Engineer: The target is DNA-packaging protein FI from phage lambda: MTKDELIARLRSLGEQLNRDVSLTGTKEELALRVAELKEELDDTDETAGQDTPLSRENVLTGHENEVGSAQPDTVILDTSELVTVVALVKLHTDALHATRDEPVAFVLPGTAFRVSAGVAAEMTERGLARMQ

The starting minibinder is: SYERRVYLFLAHYFYFEDILEEMERSGYFSREEIRDFRRMVDEYGRLLERYEREGSERLRRELIRLLRRISENLERNFYLLKFSRFYRYIRRLQ

Structure prediction before any mutation:
């Protein structure tokens, strides 16, 4: 399965759901997105083509600016809330280097790294890392 | 649906391939650790190819069992914060 095949499937599902979908990411991320959109499409088909299932002002057209701001989340927003923690165990996670804005995939015990405040709280609660 | 399950299994396969590549690049793992993990990922890929062709319930259960075995192997070595998301998807494969 190639990225181009995954992107083509995503475009098709986005057209059926009448929404713009992200076509970027790793093959893992694209495959997950296909599965999630297919689940939404199955639910939408059962609801007989309503504009949105819980439509308040949350219509995905140009009227949803206040809701749309919650929808178009970016990686930059996640990195702007970073805190520094120190690993207590070996971790595989989405994180940034302690002092450089470069991603790290594996973190050894005793190594400082940066994650979002929410992730840091979870790690600390579970004993996986400590706040620096 | 069948298509949703196939793509969930594929996502796990791609995730395992990425982990394997990172393990090799990092230098933090022994040659034996990498070989043992590669063997499990290759077995998963072969079962997934058969599942894509046959769609049998037996193959689905075998894939889920192997997925859990791979996950348990990884958790013995490090905590997988990404896997908390995958536990939700594993339940949807059943």
């Amino acid at each position: 399965m190639t990225k181009d095949e995954l992107i083509a499937r995503l475009r098709s599902l986005g057209e059926q759901l009448n929404r713009d979908v992200s076509l970027t990411g790793t093959k893992e991320e694209l495959a997950l997105r296909v599965a999630e959109l297919k689940e939404e499409l199955d639910d939408t088909d059962e609801t007989a083509g309503q504009d949105t299932p819980l439509s308040r002002e949350n219509v995905l057209t140009g009227h949803e600016n206040e809701v749309g701001s919650a929808q178009p989340d970016t990686v930059i927003l996640d990195t702007s809330e970073l805190v520094t923690v120190v690993a207590l165990v070996k971790l595989h996670t989405d994180a940034l280097h302690a002092t450089r804005d470069e991603p790290v995939a594996f973190v050894l015990p005793g190594t400082a790294f940066r994650v979002s405040a929410g992730v840091a709280a979870e790690m600390t609660e579970r004993g996986l890392a400590r706040m620096q | 649906s069948y298509e949703r399950r196939v793509y969930l299994f594929l996502a796990h396969y791609f995730y395992f391939e990425d982990i394997l590549e990172e393990m090799e690049r990092s230098g933090y793992f022994s040659r034996e650790e990498i070989r043992d993990f590669r063997r499990m990922v290759d077995e998963y890929g072969r079962l997934l190819e058969r599942y894509e062709r046959e769609g049998s319930e037996r193959l689905r259960r075998e894939l889920i069992r192997l997925l859990r075995r791979i996950s348990e192997n990884l958790e013995r070595n490090f905590y997988l914060l990404k896997f908390s998301r995958f536990y939700r998807y594993i339940r949807r494969l059943q």

Every structure and outcome here is predicted, and none is measured.

The first mutant is S1E/Y89M. Binder S1 grazes target K38 and D42, while Y89, in helix 4, rests against target L32. What does this do to the strength of the complex?

Analyst: It is predicted to weaken it, so the starting design remains the incumbent. E1 grazes target D42, and M89 contacts target L32 and E36. Binder Y15 loses its hydrogen bond to target H92. Placing one acid near another may hurt, but neither mutation is isolated.

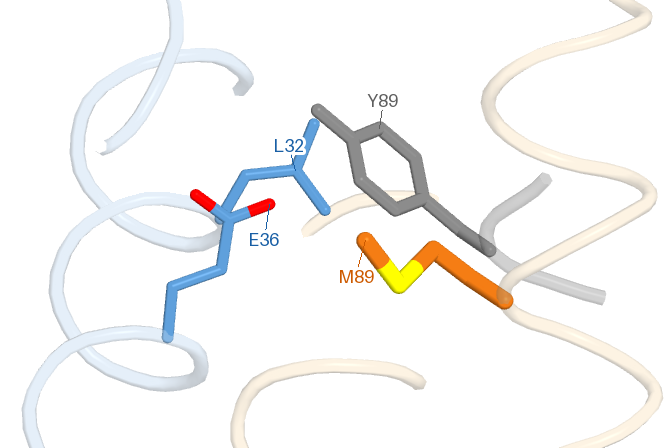
Y89M beside target L32 and E36, with the old side chain gray, the new one orange and target residues blue. Throughout, dashed lines are the polar contacts of just the one model drawn; a bond that most other predictions lack is treated as absent in the text.

Engineer: In helix 1, Y7 contacts target M1, L6, A31, V34 and A35, and F14 extends that coverage to K27 and E28. Binder L81 meets target H92, M123 and L128. Is Y7W/F14E/L81E an improvement?

Analyst: No, a large predicted regression, with no reliable bound arrangement. Two charges introduced against largely nonpolar surfaces could be responsible, as could tryptophan's extra bulk.

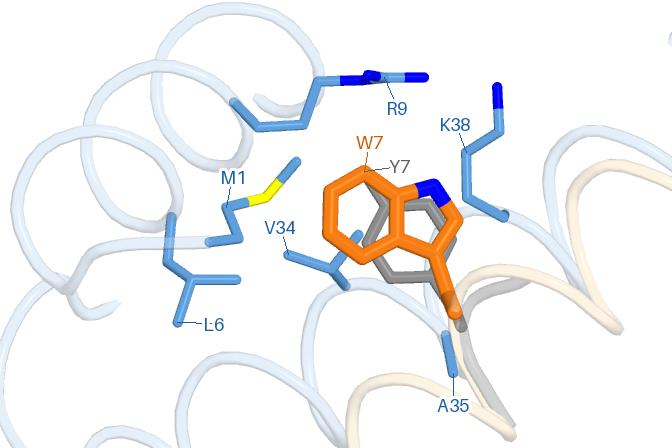
Y7W with target M1, L6, R9, V34, A35 and K38, the old binder overlaid on the new pose.

Engineer: R85, in helix 4, forms a salt bridge with target D94. Summarise the binding consequence of R85N.

Analyst: Essentially unaltered binding is predicted, and the incumbent stays. The shorter, neutral asparagine makes no lasting target contact, suggesting that this bridge contributes little.

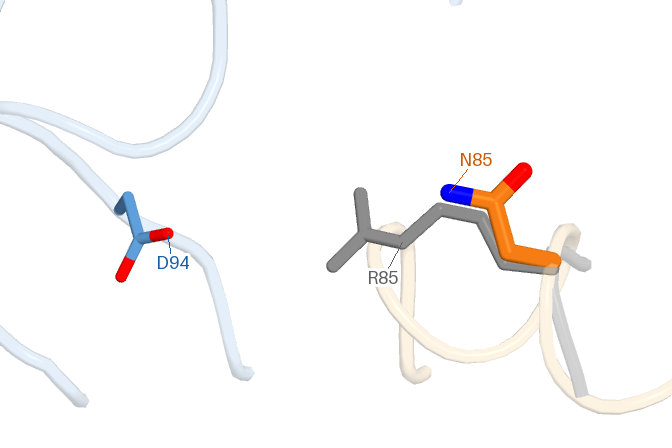
R85N beside target D94.

Engineer: Loop residue Y79 pairs its backbone with target K90 and H92, and L80 leans on that histidine. Binder K82 bridges to target D94, and Y89 touches target L32. Would Y79N/L80S/K82R/Y89E disrupt binding?

Analyst: No, modelled binding looks undisturbed, though the mutant is not kept. N79 still hydrogen-bonds to both target backbone positions, S80 and R82 bond to target H92, and the salt bridge survives. These polar contacts may offset E89 only brushing target L32.

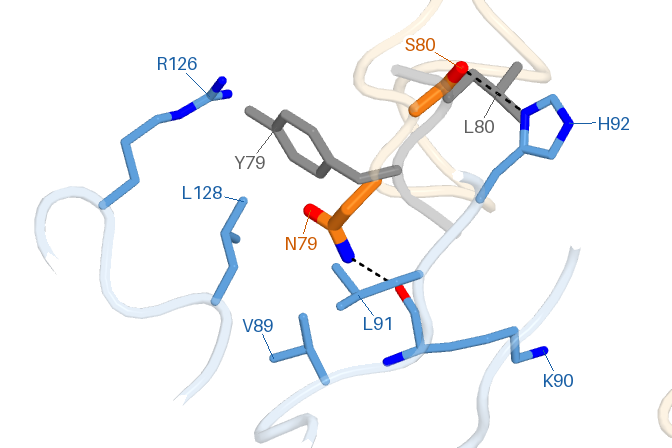
Y79N/L80S near target V89, K90, L91, H92 and L128.

Engineer: Y15, in helix 1, contacts target E28 and hydrogen-bonds to H92. Binder loop residue F29 sits against target F106. What happens to binding with Y15K/F29W?

Analyst: It is predicted to deteriorate sharply. No dependable pose emerges, so contacts cannot explain why. Losing one aromatic ring or enlarging the other may spoil the fit.

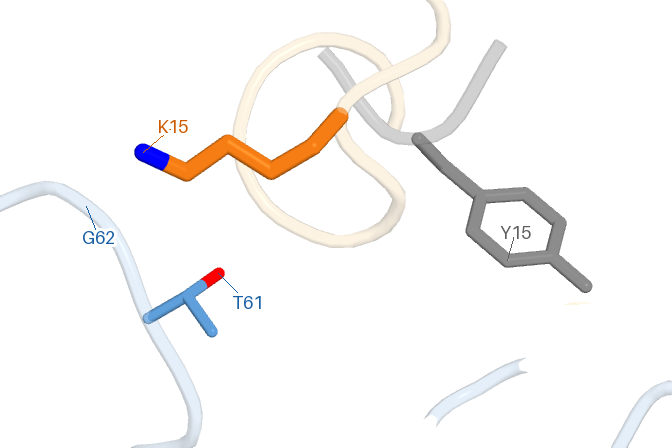
Y15K with target T61 and G62, the old binder overlaid on the new pose.

Engineer: L8, in helix 1, covers target A35, and K82 pairs with target D94. What does L8I/K82L do to the strength of the complex?

Analyst: It strengthens it in the prediction, making this the incumbent. Yet I8 only skims target A35, and L82 gives up the salt bridge for a glancing contact with target R126. The contacts don't explain the gain.

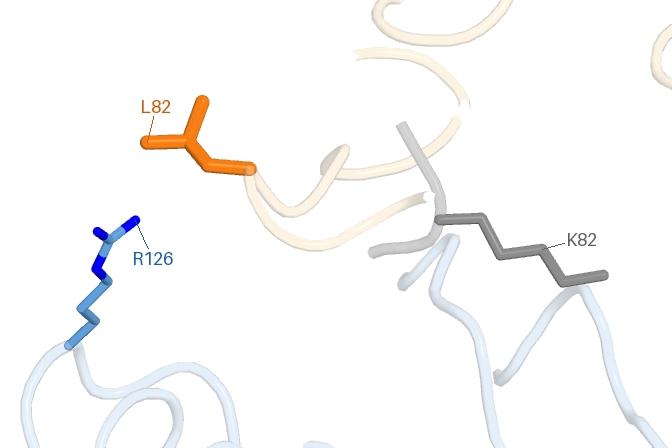
K82L near target R126, the old binder overlaid on the new pose.

Engineer: Binder F14 now contacts target L6, K27, E28 and A31. Further along helix 1, E22 lies against target A105 and F106, while L82 grazes target R126. Does F14Y/E22K/L82K improve binding?

Analyst: Yes, a slight predicted improvement, and all three carry forward. Y14 keeps most of the ring's contacts and adds a hydrogen bond to the backbone of target M1, a plausible benefit of its hydroxyl. Both lysines touch what their predecessors did, and individual contributions remain unresolved.

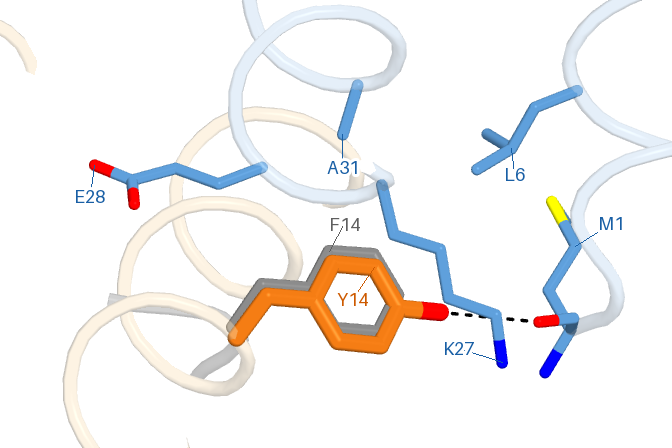
F14Y among target M1, L6, K27, E28 and A31.

Engineer: R4, in helix 1, lies along target A35 and E39. Binder L81 now contacts target T93 and M123, and Y89 contacts target E28 and L32. How would you summarise R4Y/L81S/Y89V?

Analyst: Predicted binding is about the same, so the incumbent stands. Y4 keeps arginine's partners, S81 merely brushes target D94, and V89 loses steady contact. The binder shifts, bringing N77 against target K90 and F78 against target H92, which may compensate for the smaller side chains.

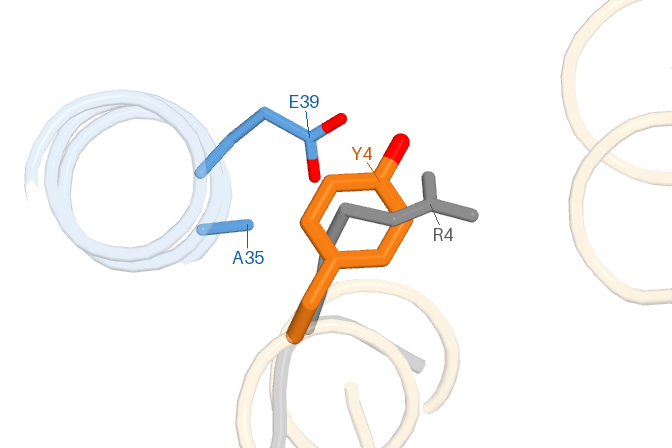
R4Y beside target A35 and E39.

Engineer: Binder I8 contacts target A35, L80 contacts target H92, and S84 grazes target D94. R68, in helix 3, has no steady target partner. Would I8L/R68Y/L80S/S84E disrupt binding?

Analyst: No, it enhances predicted binding and becomes the incumbent. In a shifted pose, S80 hydrogen-bonds to target H92 and E84 forms a salt bridge with target R126. L8 still covers target A35, and Y68 stays uninvolved. The new polar pairings plausibly help, although L80S also appears in an earlier mutant that brings no gain.

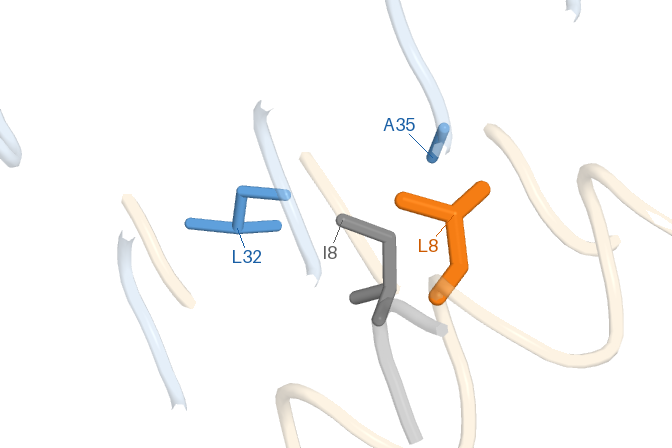
I8L beside target L32 and A35.

Engineer: Binder R4 touches target A35 and E39, S80 bonds to target H92, and D18, in helix 1, lacks a steady contact. What happens with R4Y/D18Y/S80N?

Analyst: Binding is expected to deteriorate greatly. Y4 retains both partners, Y18 skims target D94 and A105, and N80 touches target H92 without the hydrogen bond. Since R4Y is tolerated in another combination, suspicion falls more on the bulk at 18 or the lost bond at 80.

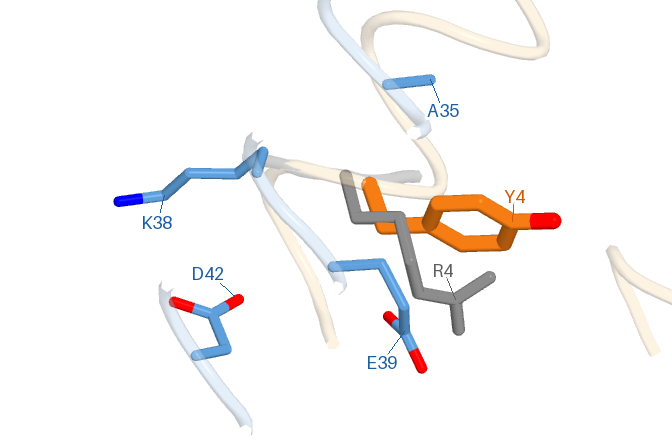
R4Y with target A35, K38, E39 and D42.

Engineer: Besides its backbone pairing, Y79 now contacts target L91 and L128 and hydrogen-bonds to R126. Binder R85 bridges to target E28, and R92 to target E36 and E39. What does Y79N/R85L/R92K do to the complex?

Analyst: It probably weakens it, according to the prediction. The pose moves, and none of the new residues holds a target contact. Y79N and the loss of R85 are each tolerated in earlier mutants, so disturbing several anchors together may be the problem.

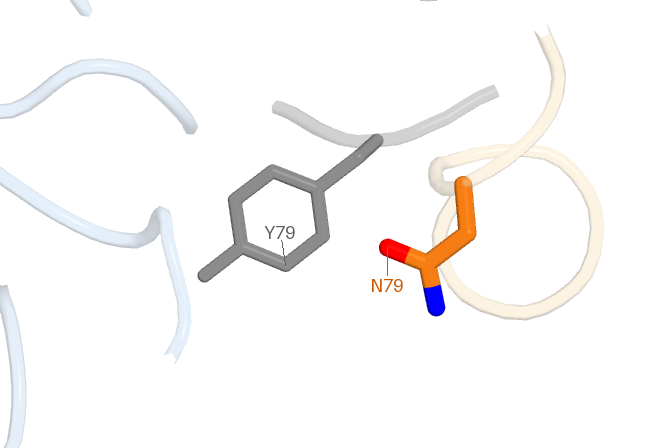
Y79N, the old binder overlaid on the new pose, with no target residue near enough to draw.

Engineer: E3, in helix 1, bridges to target R9 and K38. Binder loop residue Y28 contacts target F106 and L108, and its backbone bonds to K90. Binder Y79 and R85 hold the contacts just described. Is E3Q/Y28V/Y79L/R85Y an improvement?

Analyst: No, a large computed regression. Q3 trades two salt bridges for a hydrogen bond to target K38, and V28 retains only target L108. L79 keeps the backbone pairing but loses target L91 and R126, while Y85 grazes target L32 and V67. Lost charge pairing and aromatic coverage likely add up.

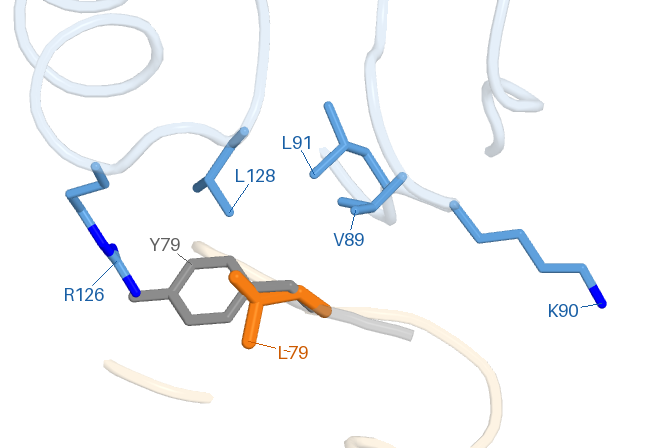
Y79L among target V89, K90, L91, R126 and L128.

Engineer: A11, in helix 1, touches target L32. Binder K22 contacts target A105 and F106, F29 contacts target K90 and F106, and R85 bridges to target E28. Summarise the consequence of A11F/K22V/F29Q/R85L.

Analyst: Greatly reduced binding is predicted. F11 meets target E28 and L32, V22 keeps its partners, and Q29 bonds to target K90 but leaves F106. Binder L85 exchanges its bridge for contact with target N65. Crowding at 11 and lost ring contact at 29 are possible causes, neither tested alone.

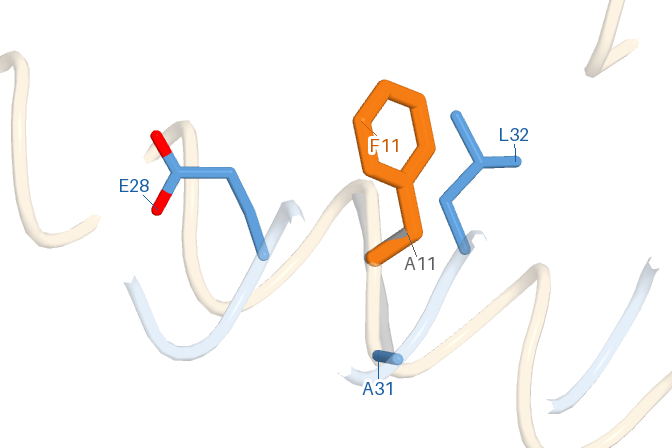
A11F beside target E28, A31 and L32.

Engineer: M23, in helix 1, rests on target F106, and Y79 bonds to target K90, H92 and R126. Would M23N/Y79L disrupt binding?

Analyst: Yes, predicted binding suffers. N23 still touches target F106, though a polar amide probably suits that ring less than methionine does. L79 contacts target V89 and L91 but loses tyrosine's hydrogen bonds. Leucine preserves the backbone pairing in another mutant, so that loss seems to depend on context.

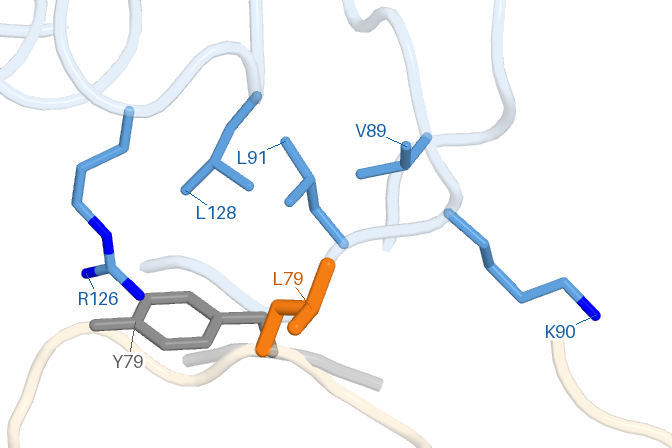
Y79L with target V89, K90, L91, R126 and L128.

Engineer: S71, in helix 3, makes no lasting target contact. What happens to binding when the binder carries S71M?

Analyst: It is predicted to improve, and this becomes the incumbent. M71 has no steady target contact either, but S80 gains a hydrogen bond to the backbone of target H92, and L81 settles against target E122 and R126. The benefit appears indirect: methionine favors helices more than serine and may improve internal packing, positioning the following loop.

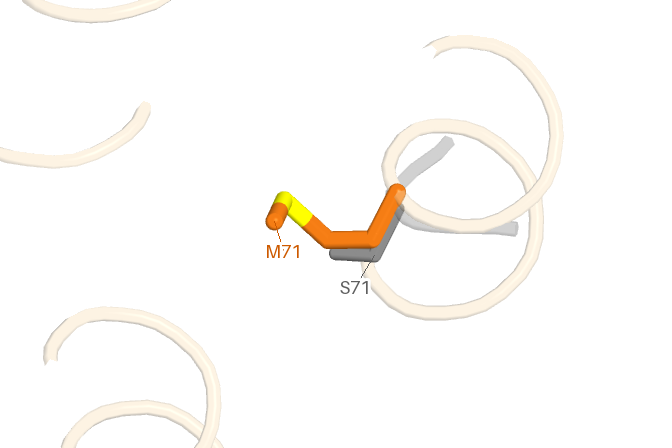
S71M, with no target residue near enough to draw.

Engineer: Binder Y28 covers target F106 and L108, and Y79 reaches target L91, R126 and L128. F83, in helix 4, has no steady target partner. What does Y28E/Y79S/F83Y do to the strength of the complex?

Analyst: The prediction is that it probably weakens it, so the incumbent stays. E28 only brushes tyrosine's former partners, S79 keeps just the backbone pairing, and Y83 remains uninvolved. Binder S80 also lets go of target H92. Removing two broad rings may leave too little nonpolar contact.

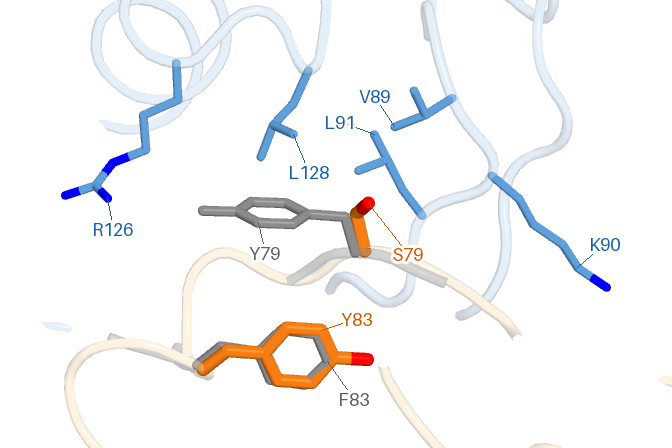
Y79S/F83Y with target V89, K90, L91, R126 and L128.

Engineer: Which design comes out best overall?

Analyst: The one carrying F14Y/E22K/R68Y/S71M/L80S/S84E, with positions 8 and 82 back at their starting residues. It is predicted to bind far better than the start, with a confidently modelled interface.

Its sequence is: SYERRVYLFLAHYYYFEDILEKMERSGYFSREEIRDFRRMVDEYGRLLERYEREGSERLRRELIRLLYRIMENLERNFYSLKFERFYRYIRRLQ

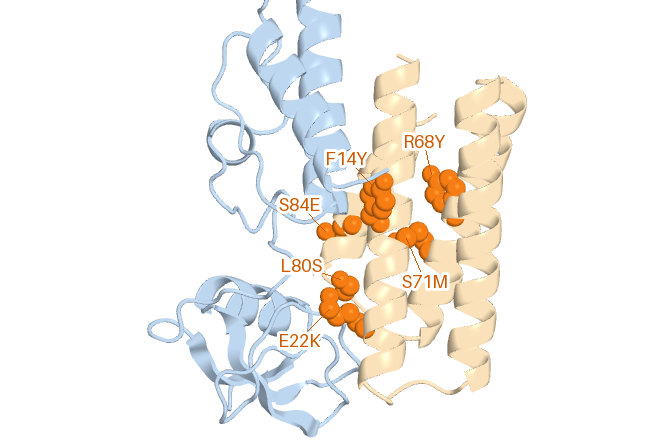
The final complex, with the target pale blue, the binder pale orange and side chains that differ from the start as orange spheres.

Engineer: What does this target want from a binder?

Analyst: The predictions favor a first helix presenting Y7, L8, a small A11, Y14 and Y15 to the target surface around E28, A31, L32 and A35. Complementary charges flank it: binder E3 against target R9 and K38, and binder R92 against target E36 and E39. Around target F106, they favor nonpolar or aromatic side chains at binder 23, 28, 29 and 78.

They also favor a loop that pairs with the backbone of target K90 and H92, with tyrosine at 79 and a small hydroxyl at 80. Nearby, binder L81 covers target M123 and E84 pairs with target R126, while methionine at 71 appears to help indirectly.

Mutants that put charges at 14 or 15, enlarge 7 or 11, or strip the rings from 28 or 29 fare worse in the predictions. Those changes are best avoided, although each comes with other mutations that may share the blame.